Designing a nanobody against ABC-three component system middle component 6

The target is ABC-three component system middle component 6 from Staphylococcaceae, or possibly one domain of it.

Target sequence: MLIIDENSKPIDTIYYTAGCIMQCLKKESSESDEIYNTIRRNFNENLDFSTYLLALNFLFLIDKVMVDEKGILKCI

Starting nanobody, 116 residues: QVQLVESGGGLVRTGGSLRLSCAASGSIDDIYIFKWYRQAPGLQREWIATIYPLGEIEYASSVEGRFTGSRENEETVYLYLNNLEPEDTAVYYCEVFVVDSVQTYWGQGTQVTVSS

Here is the predicted structure of the unmutated complex.
Amino acid sequence: MLIIDENSKPIDTIYYTAGCIMQCLKKESSESDEIYNTIRRNFNENLDFSTYLLALNFLFLIDKVMVDEKGILKCI
Amino acid sequence: QVQLVESGGGLVRTGGSLRLSCAASGSIDDIYIFKWYRQAPGLQREWIATIYPLGEIEYASSVEGRFTGSRENEETVYLYLNNLEPEDTAVYYCEVFVVDSVQTYWGQGTQVTVSS
């Protein structure tokens, strides 16, 4: 398991966070803010929102997530 | 359950070259980040290179210019070791992080020995 700590490189944190987003969305589709809060509670309490957005952006770029007309994030 | 198969190690003289390979046996649709490490006897494991999903490759300063990573496809990466020196003698390990499952896997390692 990849462990995020104070010595982790920022880019590794982005990819780890992307994985966490996918894990959350596989269990339940939800709004972006809810996913961010879930990740902070369950995976990384120190996750800043900018790192979260970079991770989410990466997932959109590679077609792993989508957003529906109600603003709900979903795994593709 | 991803399995990693490393190969390409061996005995080479100073100044020689080798190509290491690492192949992951997983879903082709998954997102893989490959890392190369090495560990010489009695020393801490040393990060060598990271091969990112979109093609960027990062190197440790100790090997930059001599070692070159490449990605053949989603599941297979190479590490080209050039201008080898006795100090490069180590077991070389491949690590893969599977983004989709947030899981890390390690290979068993391949020995590189550089003789004077």

The target's site is mostly helical, combining nonpolar and aromatic residues such as I11, Y15, Y16, M22 and F58 with the charged K9, D12, K26 and K64. The binder meets it through its loops CDR1, CDR2 and CDR3. Numbering is sequential along each chain and follows no antibody scheme. All structures and binding effects here are computed predictions, not laboratory measurements.

1. Problem: Does Y52F hurt or help binding? Solution: It is predicted to hurt, so the starting design stays. In CDR2, Y52 rests against the target's I11 and Y15. Phenylalanine removes only the hydroxyl, suggesting that this polar group matters, but the mutant cannot be placed reliably enough to show how.

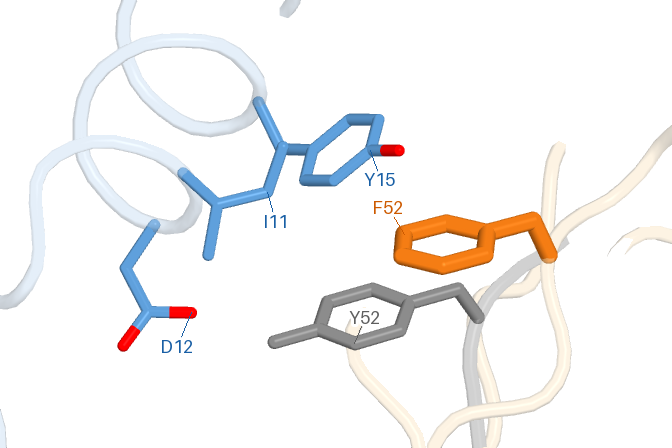
Y52F beside target I11, D12 and Y15, with the old side chain gray, the new one orange and target residues blue. Dashes in these pictures mark polar contacts in a single prediction; the text counts only contacts that most of the models share.

2. Problem: Does V102I weaken or strengthen binding? Solution: It strengthens predicted binding and is carried forward. This CDR3 residue keeps its contacts with target Y16, G19 and Q23 and now reaches C20. The extra carbon probably fills space left open around the target's glycine, which has no side chain.

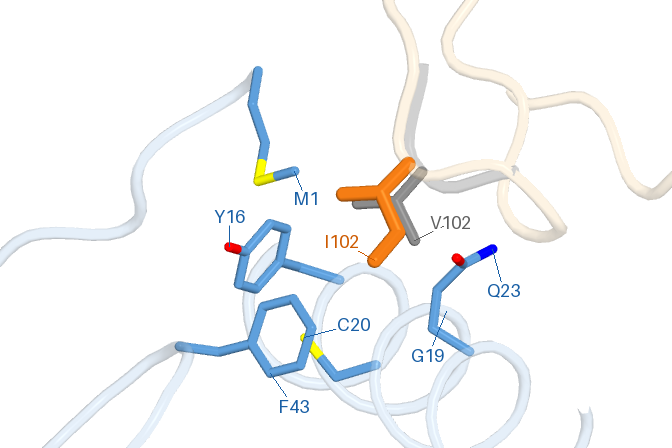
V102I among target Y16, G19, C20 and Q23.

3. Problem: What is the net effect of adding I33F, Y52T and D100M to the best design so far? Solution: A predicted gain, and all three are kept. In CDR1, F33 adds target D12 to its Y15 contact. T52 still meets target I11 and Y15, though it lacks the hydrogen bond that tyrosine makes to D12 in the preceding design. In CDR3, M100 stays against target M22, trades a salt bridge with K64 for packing and loses a backbone hydrogen bond to K26. Binder D29 now forms a salt bridge with that K64. Better nonpolar coverage may explain the gain, but this mutant cannot divide the credit.

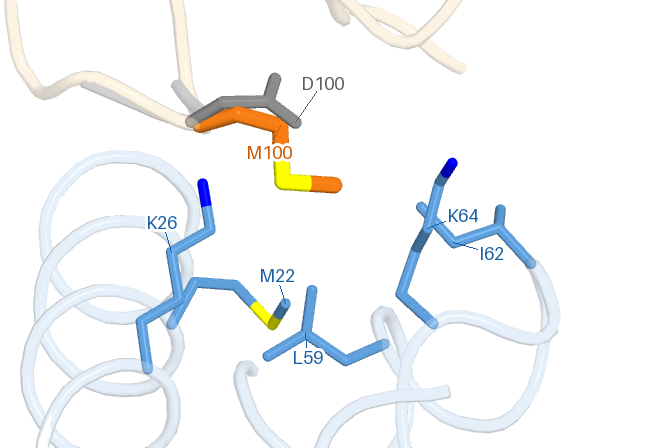
D100M near target M22, K26 and K64.

4. Problem: How would binding shift with D30E and I31V? Solution: It is predicted to strengthen, and both CDR1 edits are kept. Position 30 has no steady target contact before or after, while position 31 moves from target I62 to F58. Binder W47 gains packing against target K9, binder E56 a hydrogen bond to target Y15, and the binder's M100 backbone one to target K26. The interface may be settling differently as a whole.

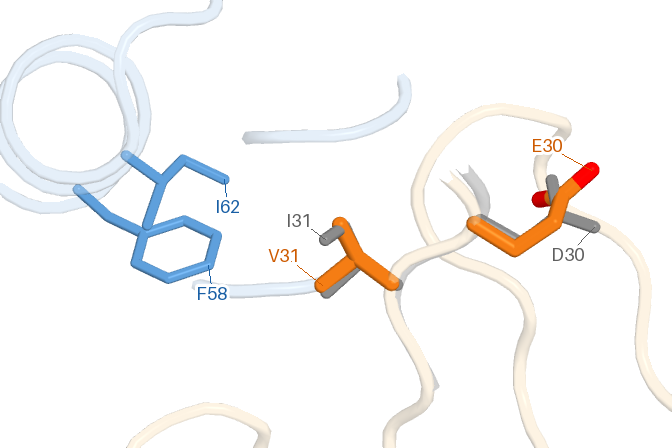
I31V and D30E with target F58 and I62.

5. Problem: Would you expect T52V to destabilise the complex? Solution: Yes, severely in the prediction, so threonine stays. The similarly shaped valine still meets target I11 and Y15, but binder E56 loses both, and binder V31 leaves target F58. As with Y52F, a hydroxyl has gone, one that may help organise CDR2.

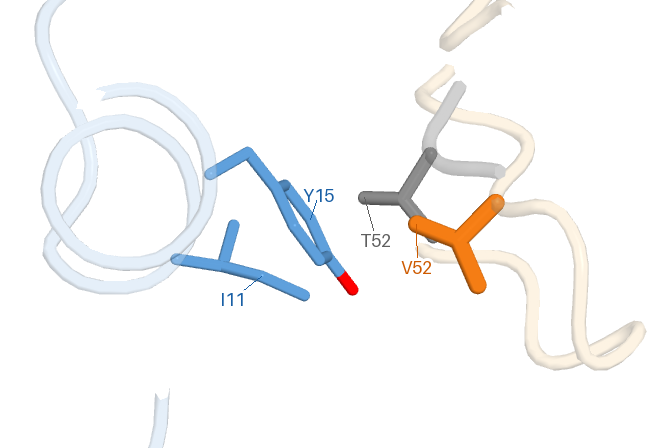
T52V beside target I11 and Y15.

6. Problem: Does F33I hurt or help? Solution: This reversal hurts modelled binding and is dropped. Isoleucine keeps target Y15 but loses D12, and binder T52 and E56 come away from target I11. Tested alone, the edit shows that F33 contributes, probably because its broad ring covers more of the helix.

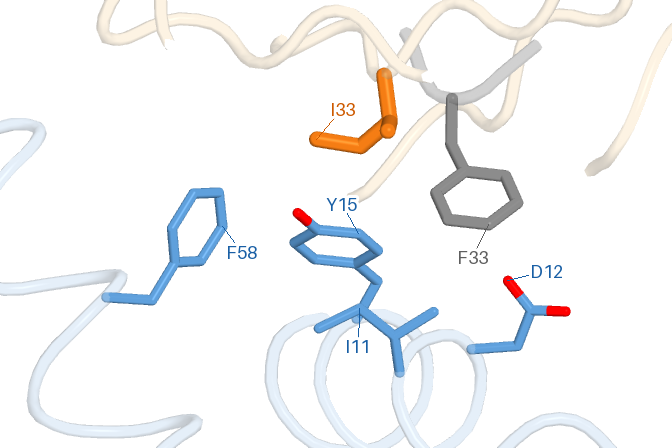
F33I near target I11, D12 and Y15.

7. Problem: Does I102P weaken or strengthen binding? Solution: It greatly weakens predicted binding, so I102 stays. Proline picks up target L2 but gives up Y16 and C20, and binder M100 and T104 lose hydrogen bonds to target Q23 and L2, respectively. Its constrained backbone may distort CDR3.

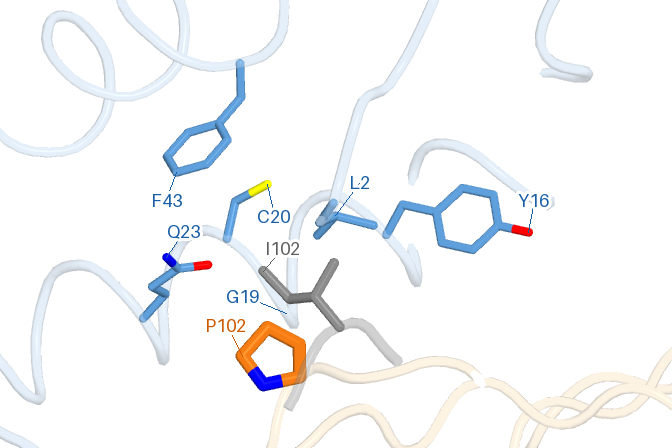
I102P among target L2, Y16, G19, C20 and Q23.

8. Problem: What is the net effect of D29H, T50A and M100V? Solution: A large predicted loss, and none is kept. H29 replaces the salt bridge to target K64 with a backbone hydrogen bond. In CDR2, A50 loses a faint contact with target D12. The shorter V100 no longer packs against target M22 or K64. The losses around that lysine are plausible causes, though no edit is isolated.

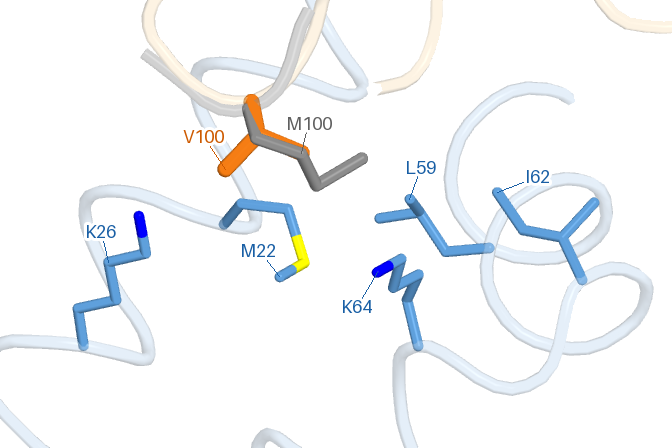
M100V near target M22, K26 and K64.

9. Problem: How would binding shift with T104I? Solution: Predicted binding is about the same, and T104 stays. This CDR3 threonine touches target M1 and hydrogen bonds to the backbone of L2. Isoleucine simply packs against L2, perhaps an even trade.

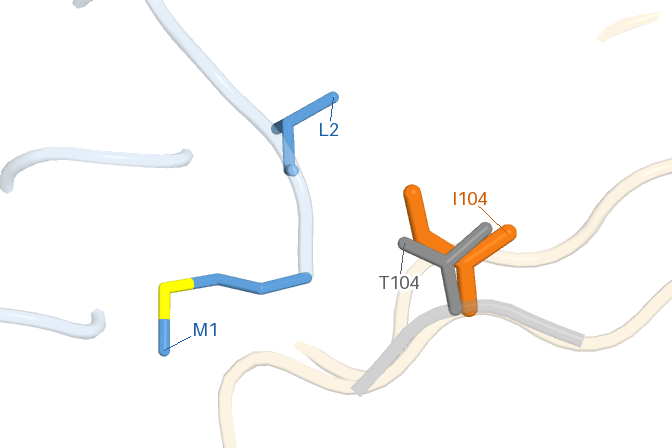
T104I beside target M1 and L2.

10. Problem: Would you expect K35S, T50I and F97L to destabilise the complex? Solution: Yes, it is modelled as far less stable, and the edits are discarded. Beforehand, K35 in CDR1 forms a salt bridge with target D12, T50 grazes that aspartate, and F97 in CDR3 lies against target L2 and Y16. Removing the charge and the ring could both be costly, but the mutant has no dependable bound structure to check.

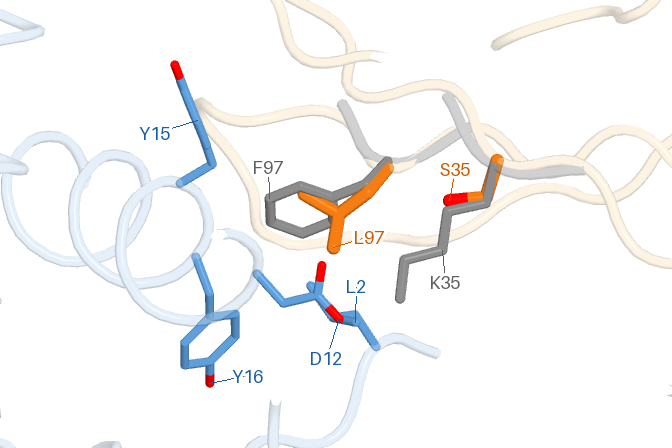
F97L and K35S laid onto the earlier design's pose, with target L2, D12, Y15 and Y16.

11. Problem: Do L54A, F97Y and I102V hurt or help? Solution: They hurt predicted binding badly and are dropped. In CDR2, A54 loses leucine's contacts with target F58 and L61, while V102 loses target Y16 and C20. Y97 gains a hydrogen bond to the target's Y16 backbone, which apparently cannot offset the lost packing.

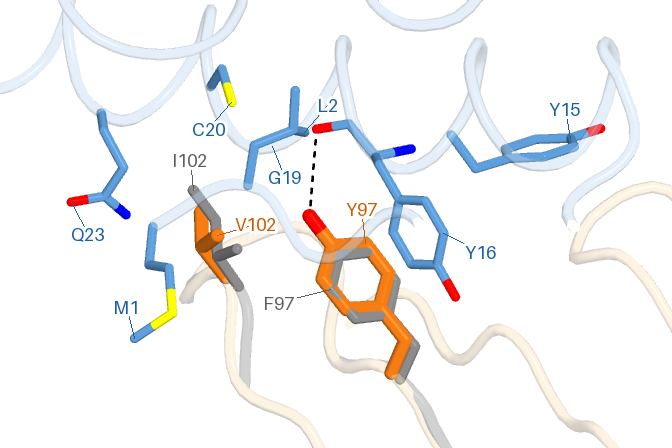
I102V and F97Y near target L2, Y16, G19 and C20.

12. Problem: Do F33H and L54F weaken or strengthen binding? Solution: They sharply weaken computed binding, and neither is kept. H33 hydrogen bonds to target D12 and retains Y15, while F54 adds target I62 to F58 and L61. These local contacts do not explain the result. Losses elsewhere may matter, as binder E56 leaves target I11 and Y15 and binder T104 leaves target M1.

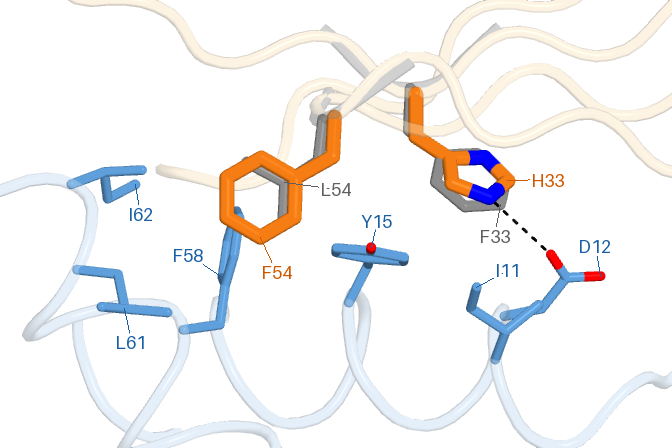
L54F and F33H with target D12, Y15, F58, L61 and I62.

13. Problem: What is the net effect of V31W, F33I and I102L? Solution: A predicted loss, leaving the best design so far unchanged. W31 adds target I62 to F58, I33 exchanges target D12 for Y16, and L102 loses that tyrosine. F33I is unfavorable alone and may account for the decline, so the other edits remain hard to judge.

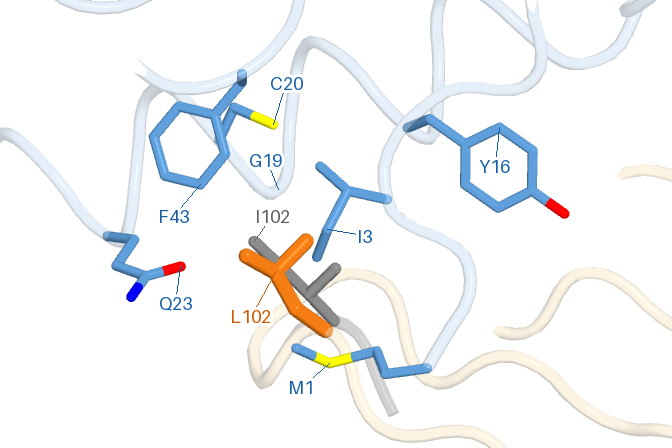
I102L among target Y16, G19, C20 and Q23.

14. Problem: How would binding shift with D29E and K35H? Solution: It is expected to weaken greatly, so both are rejected. D29 and K35 form salt bridges with target K64 and D12, respectively. Glutamate keeps its charge, whereas histidine is shorter than lysine and mostly neutral. K35H is thus the likelier cause, although the mutant's placement is too uncertain to tell.

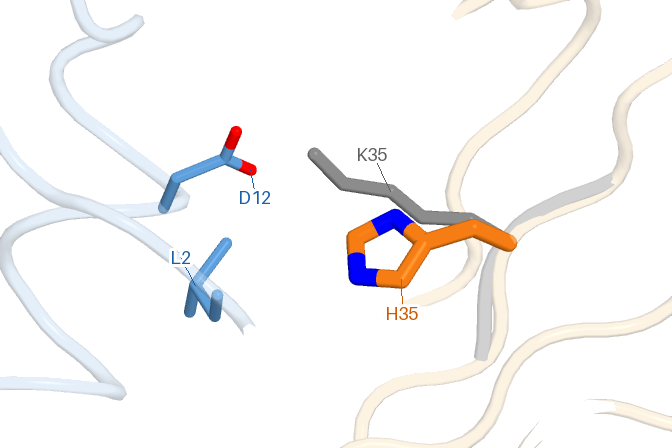
K35H laid onto the earlier design's pose, with target L2 and D12.

15. Problem: Would you expect E58Y, V99I and M100E to destabilise the complex? Solution: Yes, the predicted loss is large, and none is kept. Y58 in CDR2 settles against target I11, and I99 in CDR3 adds target Y15 and F58 to A18. E100 swaps packing against target K64 for a salt bridge. Meanwhile binder V31, T52 and L54 lose target F58, I11 and L61, respectively, suggesting that the new contacts disturb the existing fit.

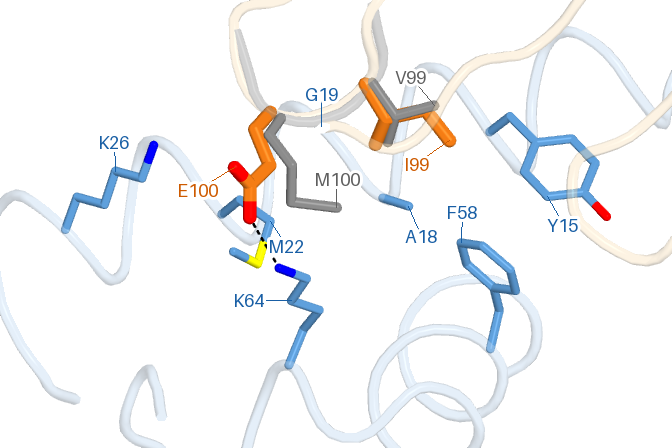
M100E and V99I with target Y15, A18, M22, F58 and K64.

16. Problem: Do F33K and L54I hurt or help? Solution: They hurt modelled binding and are set aside. K33 makes a salt bridge with target D12 but abandons Y15, and I54 keeps target F58 but loses L61. Binder K35 already pairs with that aspartate, so another charge may be worth less than the packing it replaces.

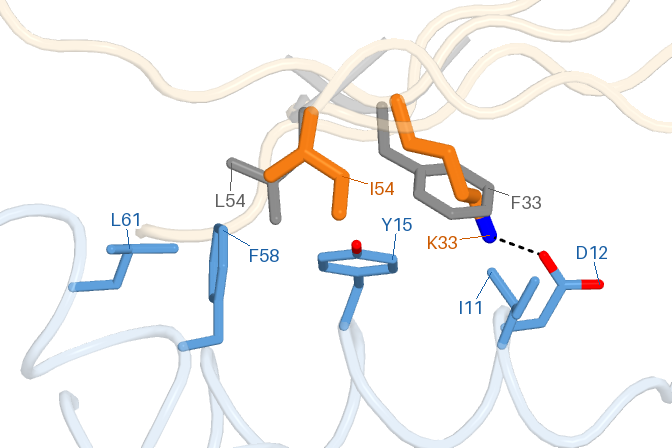
F33K and L54I near target D12, Y15, F58 and L61.

17. Problem: Does M100E alone weaken or strengthen binding? Solution: It greatly weakens predicted binding, so methionine stays. Glutamate keeps target M22 and forms a salt bridge with K64, but the backbone hydrogen bond to K26 disappears, as do contacts made by binder E56 and T104. The charge pair may not repay the cost of stripping water from a carboxylate beside nonpolar surface.

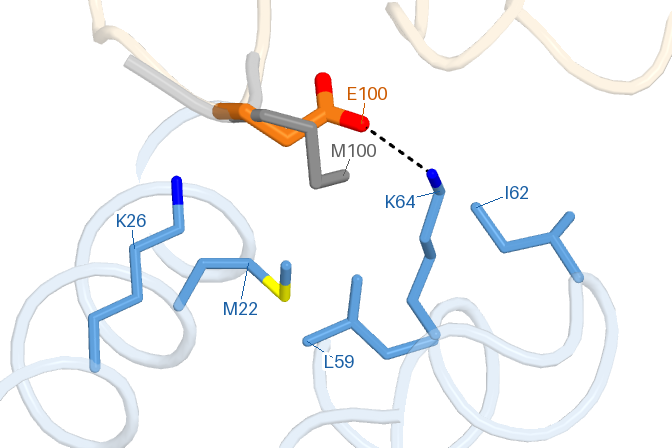
M100E near target M22, K26, I62 and K64.

18. Problem: What is the net effect of L54G, S101D and I102L? Solution: A loss in computed binding, and the edits are dropped. In CDR3, position 101 goes from brushing target Q23 to a salt bridge with K26, and L102 adds target F43. G54, however, loses target F58 and L61. That missing packing, perhaps with a more flexible CDR2, may outweigh the additions.

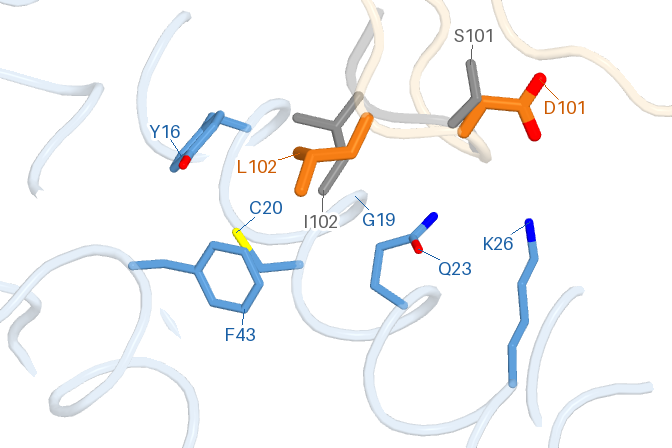
I102L and S101D with target Y16, Q23, K26 and F43.

19. Problem: Would you expect P53I and F97H to destabilise the complex? Solution: Yes, it is predicted to be far less stable, and neither is kept. P53 in CDR2 normally rests against target Y15 and F58, and F97 against target L2 and Y16. The edits remove a backbone constraint and make a ring more polar. Either could matter, but no reliable binding arrangement emerges.

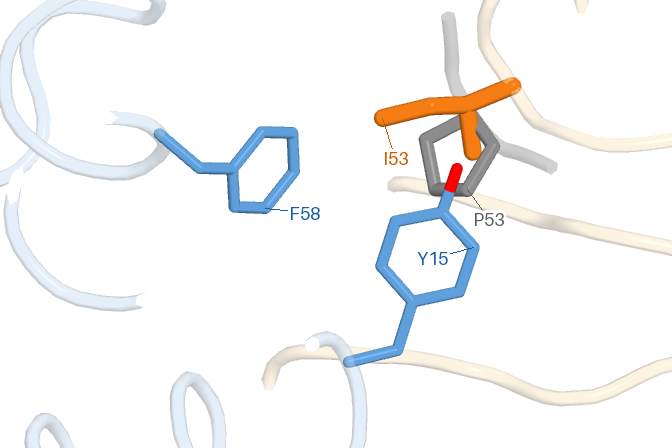
P53I beside target Y15 and F58.

The best design overall is mutant 4, which carries D30E, I31V, I33F, Y52T, D100M and V102I. It is predicted to bind far better than the start, and its interface is modelled with confidence.

Final sequence: QVQLVESGGGLVRTGGSLRLSCAASGSIDEVYFFKWYRQAPGLQREWIATITPLGEIEYASSVEGRFTGSRENEETVYLYLNNLEPEDTAVYYCEVFVVMSIQTYWGQGTQVTVSS

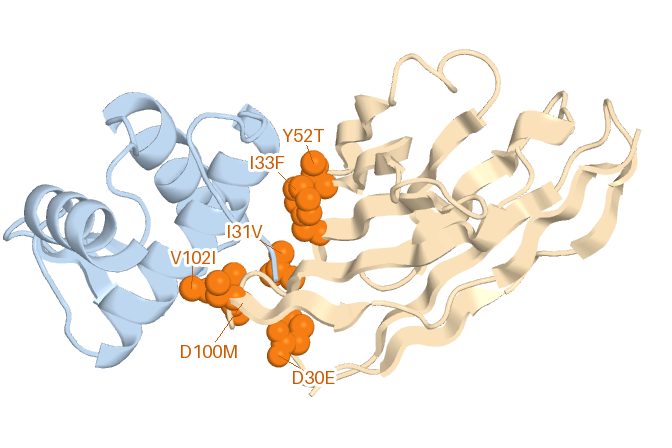
The final complex, with the target pale blue, the binder pale orange and side chains that differ from the start as orange spheres.

The predictions favor close nonpolar packing along this target's helices. Single edits give the clearest support to phenylalanine at binder position 33, against target D12 and Y15; methionine at 100, against target M22 and K64; and isoleucine at 102, against target Y16, G19, C20 and Q23. Position 52 appears to prefer a hydroxyl, while 104 accepts threonine or isoleucine.

Combined edits suggest, less firmly, keeping the binder's P53, L54 and F97 for packing, and its D29 and K35 for salt bridges to target K64 and D12. The hydrogen bond from binder E56 to target Y15 vanishes in many poorer mutants and may signal a well-seated interface.

The predictions disfavor proline at 102, glutamate at 100 and removing the hydroxyl at 52, as well as combinations that shrink 54 or remove the charge at 35. On this surface, a new salt bridge or hydrogen bond generally does not appear to make up for lost packing.